Engineer: The target is a bacterial gamma-glutamylcyclotransferase, or possibly one domain of it: MDYIYYFAYGSNLNLKQMKIRCPEFKLIKAITLDGYRLIFRSVADIEKDSNSKVEGVIFMISNQDERNLDKHEGVPNIYRKEYFNCIIDNNEESVLYYKMNSAGIGKPTNKYYNAIQEGYLQNNLNISILKDALKYSISNKKEPIFFSAKWRD

The starting design is a 91-residue minibinder: QLNARESFEEFLRELRERLAEARNNPELRDKVGGAEEKLARVERILAVLERIAPSFDRFSEAEKARVNDKLAEVEELLAVLLSDEDFGPGV

Predicted structure:
Amino acid sequence: MDYIYYFAYGSNLNLKQMKIRCPEFKLIKAITLDGYRLIFRSVADIEKDSNSKVEGVIFMISNQDERNLDKHEGVPNIYRKEYFNCIIDNNEESVLYYKMNSAGIGKPTNKYYNAIQEGYLQNNLNISILKDALKYSISNKKEPIFFSAKWRD
Amino acid sequence: QLNARESFEEFLRELRERLAEARNNPELRDKVGGAEEKLARVERILAVLERIAPSFDRFSEAEKARVNDKLAEVEELLAVLLSDEDFGPGV
Repeated sequence: MDYIYYFAYGSNLNLKQMKIRCPEFKLIKAITLDGYRLIFRSVADIEKDSNSKVEGVIFMISNQDERNLDKHEGVPNIYRKEYFNCIIDNNEESVLYYKMNSAGIGKPTNKYYNAIQEGYLQNNLNISILKDALKYSISNKKEPIFFSAKWRD
Repeated sequence: QLNARESFEEFLRELRERLAEARNNPELRDKVGGAEEKLARVERILAVLERIAPSFDRFSEAEKARVNDKLAEVEELLAVLLSDEDFGPGV
């Protein structure tokens, strides 16, 4: 019965992967989140940056979908849950997103980046945002870089 | 903030859960050739990694590389067992 809104900016934009993680999802809309930057800390994150924007998709997901995502995203140790307000069907709604706890900056794996890029194409998002995030993360490498044995080339 | 050991230990717990998911799939034997051998191989690797995980912060680069090779093998076996492509956090 209960559903929540969830903003994806990483590989859950890839609808094949999203279907596996959240079988009950409904795609609501693509949005732009002003005042944030997409960044890689080996894995995807967003951070406040007044001169930037992030594009992504709002999904509606069930309570079971949310439990599956929390586990997959390593909540609370790797990512934490944060929320923003967004107008959806003329109502102000609370929207979940995952924010990384670590602050290092580093290149993602090729497989992970390509999965996100496929998601951008599937949702008609601005690929320049994704390419700029990759360039920024390569050029601004900052230790300590998050290590996950789970996700490598 | 997670350090490397904590991230490694959390990842092993997640792999253990994925192994349990695969074991509980009633369609597994019909859909995956050699399922029992793959399950047993994952179990053996995870048992070793879980035993050494508390010492992860003291691993040399060579030891970390060998661990990464074993984790790649586990991930490949679990992907086959679960029919799942998991390249990173979905966020």

How does it sit on the target?

Analyst: It has no reliably predicted position. None of these binders has been made or tested, so every structure and binding effect is computed.

Engineer: Do N68E and E75S, together in the binder's third helix, do anything to binding at all?

Analyst: Not really; the pair is predicted to be neutral. Glu68 finds no steady partner, while Ser75 hydrogen-bonds to and rests against target Arg152. There is no dependable earlier pose for comparison. The start remains the incumbent, the design that substitutions are made on and judged against.

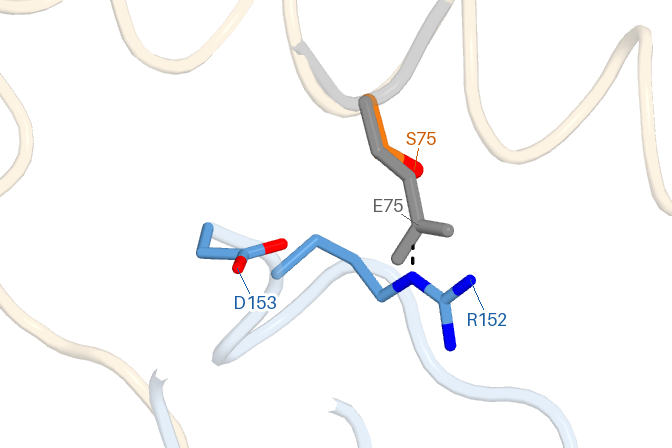
E75S near target Arg152 and Asp153, with the old binder overlaid on the new pose, the old side chain gray, the new one orange and target residues blue. These views use one predicted model apiece and draw its polar contacts as dashes; the text counts only contacts that most of the models share.

Engineer: Is L2T, in the N-terminal loop, worth pursuing?

Analyst: Not for binding, which is predicted to stay about the same. The smaller, polar threonine makes no lasting contact with the target, and Leu2 stays.

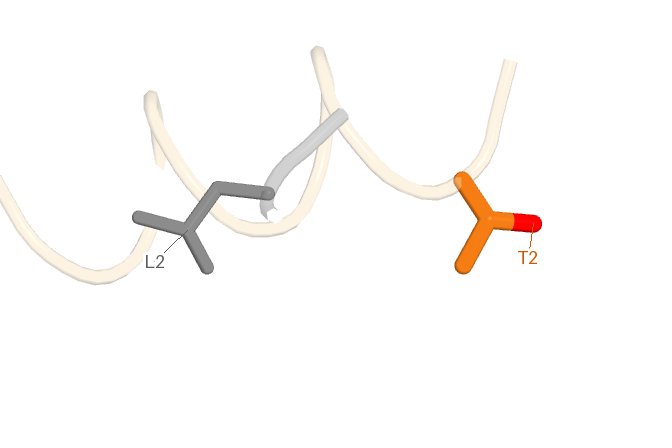
L2T, with the old binder overlaid and no target residue close enough to draw.

Engineer: Does the design with E10A and F56Y retain less affinity than the incumbent?

Analyst: No, it is predicted to hold far more, and it becomes the incumbent. Ala10, in the first helix, lies against target Asn77, while Tyr56, in a loop, has no steady contact. Alanine favors helices and may fit where a long, charged glutamate is awkward, but neither substitution can be credited alone. Both carry forward.

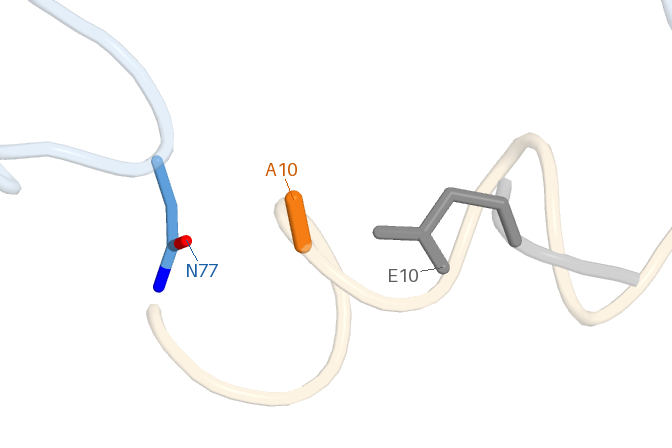
E10A beside target Asn77, with the old binder overlaid.

Engineer: Does E21D, in the first helix, affect binding?

Analyst: Yes, it weakens predicted binding. Aspartate keeps glutamate's salt bridge to target Lys71, but contacts elsewhere go, including binder Glu14's hydrogen bond to target Asn77. Holding the bridge with a shorter side chain may strain the helix's fit.

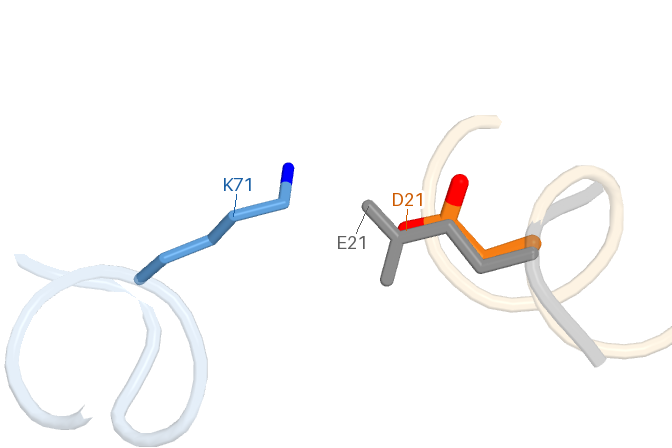
E21D beside target Lys71.

Engineer: Is D84F, in the C-terminal loop, worth pursuing?

Analyst: No, it is predicted to bind far worse. Asp84 only grazes target Tyr112, and phenylalanine finds no stable partner for its hydrophobic ring. Despite some new contacts, binder Phe11 loses target Phe146, and binder Glu14 loses its packing against target Ile78, so the cost may be indirect.

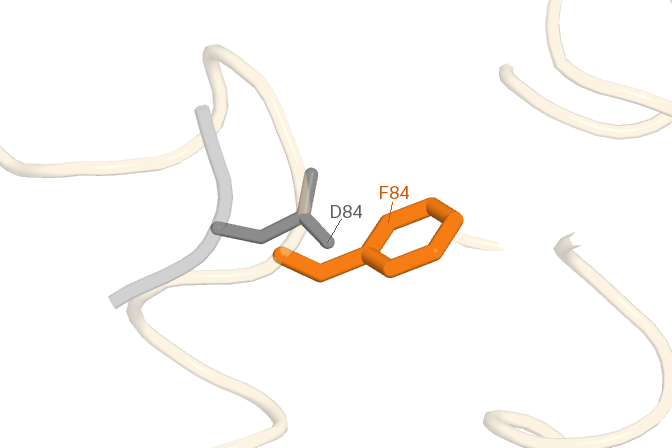
D84F, with the old binder overlaid and no target residue near enough to show.

Engineer: Does the E21Q design retain less affinity than the incumbent?

Analyst: No, it is expected to retain about the same, so Glu21 stays. Glutamine gives up the salt bridge and merely brushes target Lys71. Taken with E21D, this suggests that length matters more here than charge.

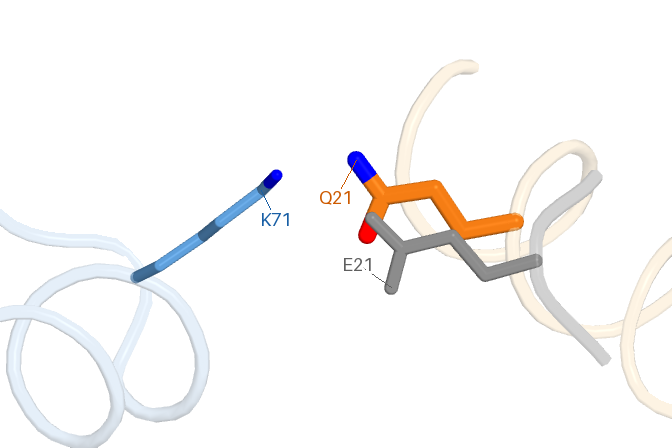
E21Q beside target Lys71.

Engineer: Does A4V, early in the first helix, do anything to binding?

Analyst: Yes, it weakens it in the prediction. Both alanine and valine rest against target Trp151, so the contacts don't explain it. Valine's branched side chain suits helices less well, which may contribute.

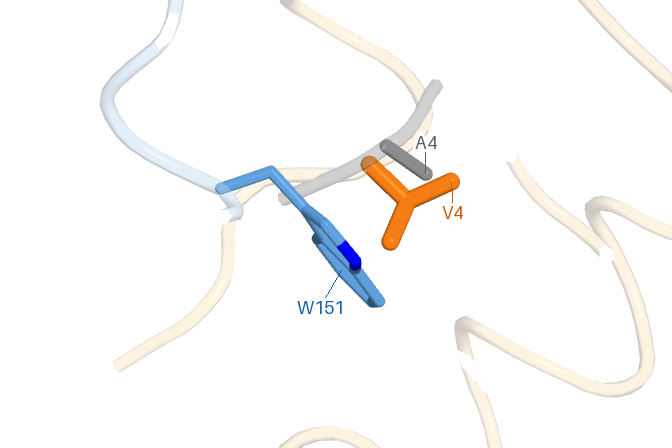
A4V beside target Trp151.

Engineer: Is E75S with the loop substitution E85V worth pursuing?

Analyst: No, modelled binding is far worse. Glu75 lies along a target loop, hydrogen-bonding to the backbone of Ile145, Phe146 and Phe147, whereas serine scarcely reaches target Glu143. Glu85's backbone bond to target Gln17 and packing against target Lys111 give way to glancing contacts. Either substitution could be responsible.

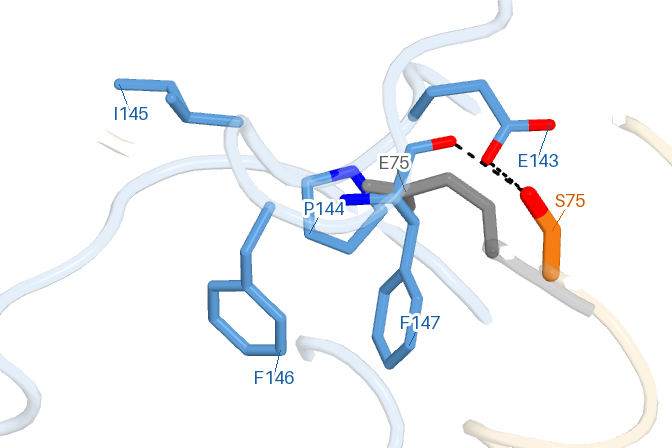
E75S beside the target loop from Glu143 to Phe147.

Engineer: Does F87Y, in the C-terminal loop, leave less affinity than the incumbent has?

Analyst: Yes, far less is predicted. Phe87 only skims target His72, while tyrosine settles against target Lys111 and Tyr112. The binder shifts, and its first helix loses packing against target Trp151, Phe147 and Asn77. Accommodating the added hydroxyl may favor a poorer overall placement.

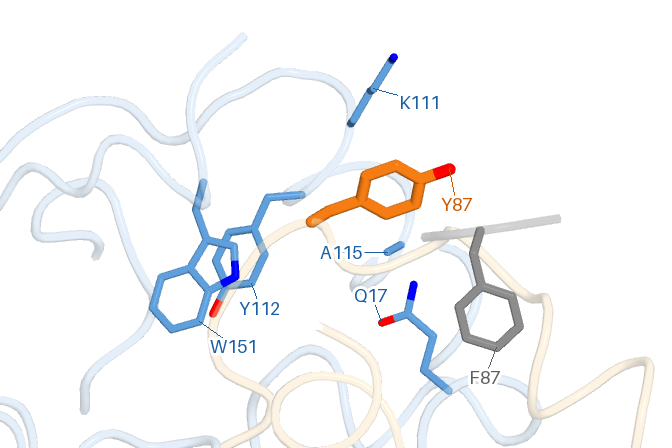
F87Y with target Gln17, Lys111, Tyr112, Ala115 and Trp151, and the old binder overlaid.

Engineer: Does E75S alone change binding?

Analyst: Yes, it greatly weakens predicted binding. The hydrogen bonds to the target backbone from Ile145 to Phe147 disappear again, leaving a faint touch on Phe147. Serine seems too short to replace a carboxylate reaching into that loop. The earlier pairing with N68E may have been neutral because the start had no settled interface to lose.

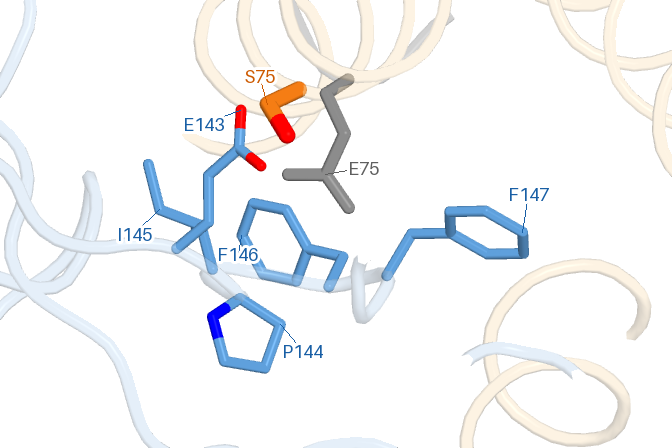
E75S with target Glu143, Pro144, Ile145, Phe146 and Phe147.

Engineer: Is P89W, near the end of the binder's tail, worth pursuing?

Analyst: Yes, it is predicted to bind better and becomes the incumbent. Proline packs against target Val43 and Tyr79, with a backbone hydrogen bond to Tyr112. Tryptophan keeps these and also reaches target Glu73, Ile78, Phe146 and Trp151, so its broad ring probably fills a largely hydrophobic pocket more fully. The pose shifts, giving up some packing elsewhere but bringing binder Gln1 and Leu2 onto target Ala103 and Asn101.

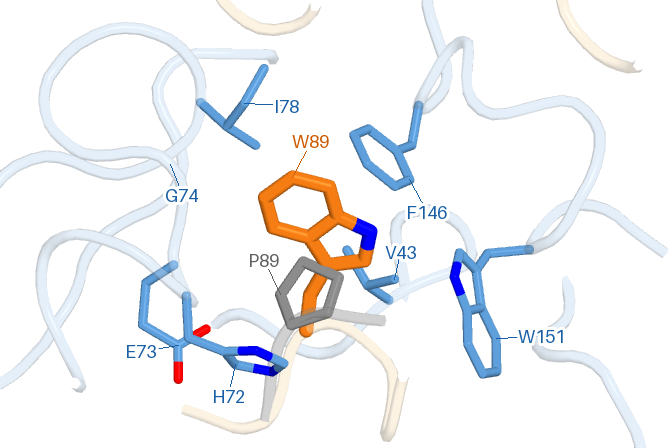
P89W among target residues including Val43, Glu73, Ile78, Phe146 and Trp151.

Engineer: Does the design with R18Y and V91Y retain less affinity than the incumbent?

Analyst: Yes, its computed affinity is lower. In the first helix, Tyr18 trades arginine's bond to the backbone of target His72 for one to Lys71. At the C-terminus, Val91 nestles among target Tyr9, Ala44, Glu73, Tyr79 and Tyr98. Tyr91 instead takes over contacts with target Val43, Tyr79 and Tyr112 that binder Trp89 loses. The larger ring may displace the tail, though the substitutions' effects aren't separated.

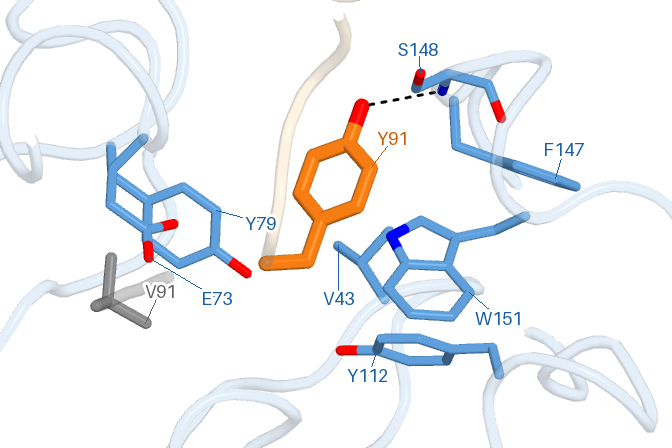
V91Y near target residues including Val43, Tyr79, Tyr112 and Trp151, with the old binder overlaid.

Engineer: Do S7L and W89V together do anything to binding?

Analyst: Yes, they are predicted to weaken it. Ser7, in the first helix, hydrogen-bonds to target Ser102 and touches Phe147; leucine has no hydroxyl and meets target Asn101 instead. Val89 stays in the pocket but falls short of target Phe146 and Trp151. The pose also shifts, and either change could contribute.

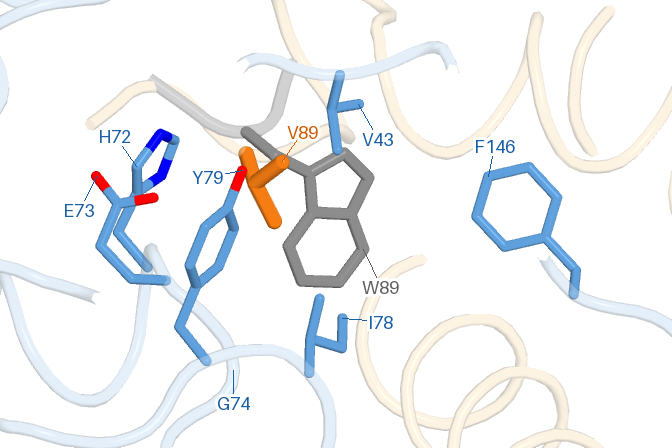
W89V among target residues including Val43, Glu73, Ile78, Tyr79 and Phe146.

Engineer: Is L2R with F11R worth pursuing?

Analyst: No, it is expected to bind far worse. Arg2 loses leucine's packing and backbone pairing with target Asn101. Phe11, in the first helix, sits against target Ile78, Phe146, Phe147 and Ser148. Of those, arginine keeps only Ile78, turning to target Met100 and Ser102 as the binder moves. A charge probably suits that hydrophobic patch poorly, but L2R may share the blame.

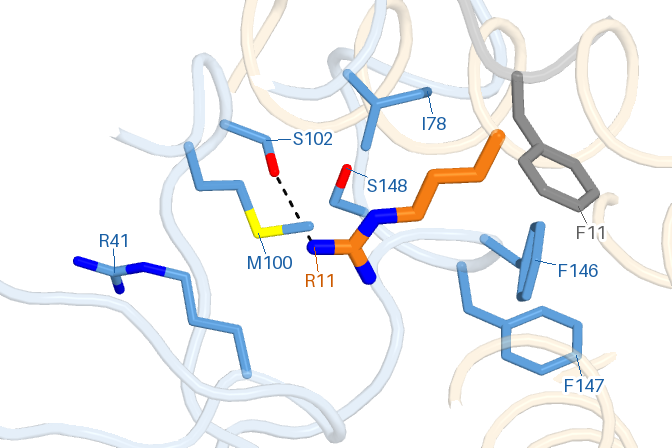
F11R with target residues including Ile78, Met100, Ser102, Phe146 and Phe147.

Engineer: Does the design with Q1I and E76R retain less affinity than the incumbent?

Analyst: Yes, far less, by prediction. At the N-terminus, isoleucine loses glutamine's contact with target Ala103. Position 76, in the third helix, has no steady partner with either charge. The pose changes, and binder Ser7 and Phe11 leave target Phe147. The local contacts don't readily explain so large a drop.

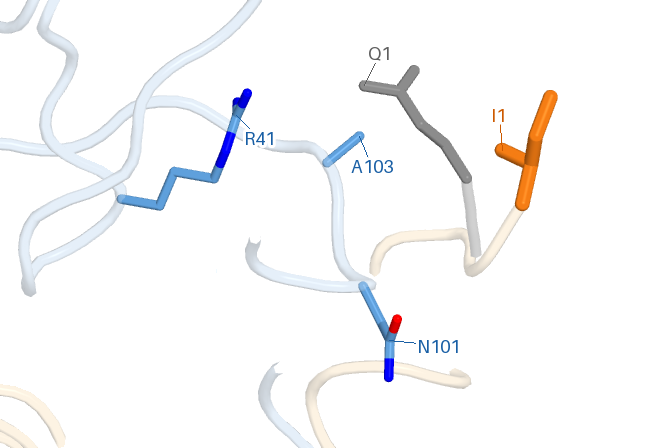
Q1I near target Arg41, Asn101 and Ala103.

Engineer: Does V91I do anything to binding at all?

Analyst: Yes, modelled binding weakens. Isoleucine keeps much of valine's packing but loses target Ala44 and the backbone hydrogen bonds to target Tyr6, Tyr9 and Glu73. Binder Trp89 also loses contacts, as it does in the design containing V91Y. Even slightly more bulk seems to unseat the tail.

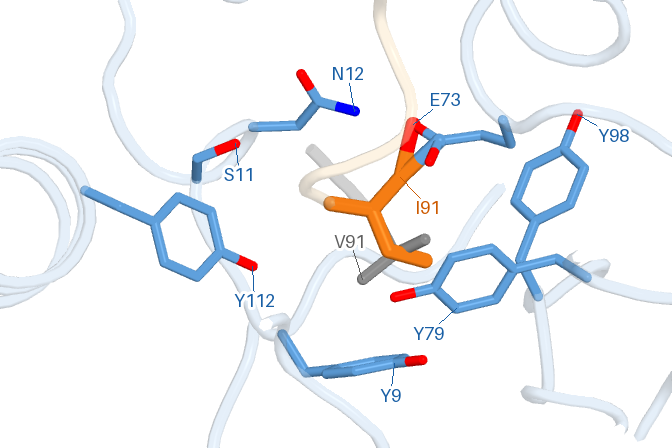
V91I among target residues including Tyr9, Glu73, Tyr79, Tyr98 and Tyr112.

Engineer: Is E14D, in the first helix, worth pursuing?

Analyst: Not for binding; the prediction is essentially unchanged, so Glu14 stays. Glutamate lies against target Gly74, Asn77 and Ile78 and hydrogen-bonds to Asn77. The shorter aspartate keeps only Ile78, suggesting that the other contacts are dispensable in this pose.

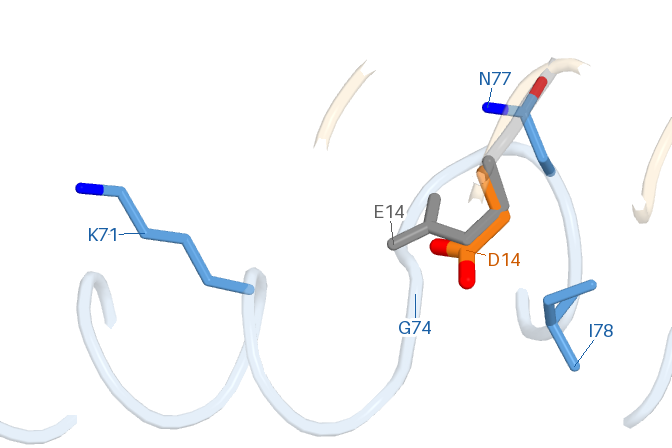
E14D near target Lys71, Gly74, Asn77 and Ile78.

Engineer: Which design comes out best overall?

Analyst: The one carrying E10A, F56Y and P89W, which has a confidently modelled interface and is predicted to bind far better than the start: QLNARESFEAFLRELRERLAEARNNPELRDKVGGAEEKLARVERILAVLERIAPSYDRFSEAEKARVNDKLAEVEELLAVLLSDEDFGWGV

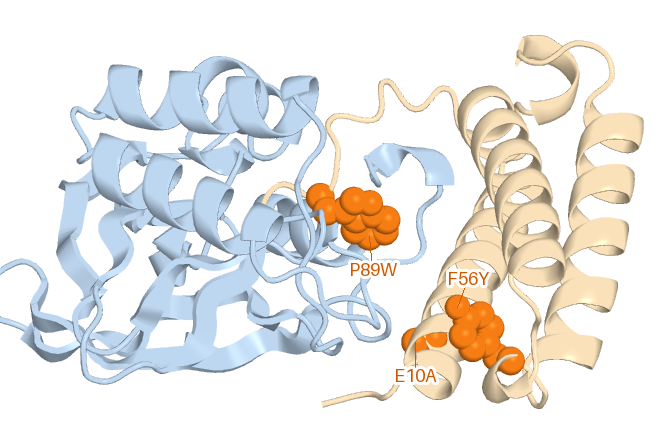
The whole final complex, with the target pale blue, the binder pale orange and side chains that differ from the start as orange spheres.

Engineer: What does this target want from a binder?

Analyst: The predictions favor a closely fitted tail. That means a large aromatic at binder position 89, against target Val43, Ile78, Tyr79, Phe146 and Trp151, and a compact valine at 91 whose backbone can hydrogen-bond to the target. In the third helix, they favor glutamate's reach at 75, which in the final pose bonds to target Ser148 and the backbone of Ala149 and Lys150.

Along the first helix, they favor alanine at 4 and the length of glutamate or glutamine at 21, while 14 accepts either acid. A small polar residue at 7, alanine at 10 and a hydrophobic ring at 11 also look preferable, though that evidence comes from paired substitutions.

They argue against extra bulk at binder positions 4 and 91, shorter side chains at 21 and 75, phenylalanine at 84 and tyrosine at 87. New local contacts are a poor guide when the rest of the binder loses its fit to make them.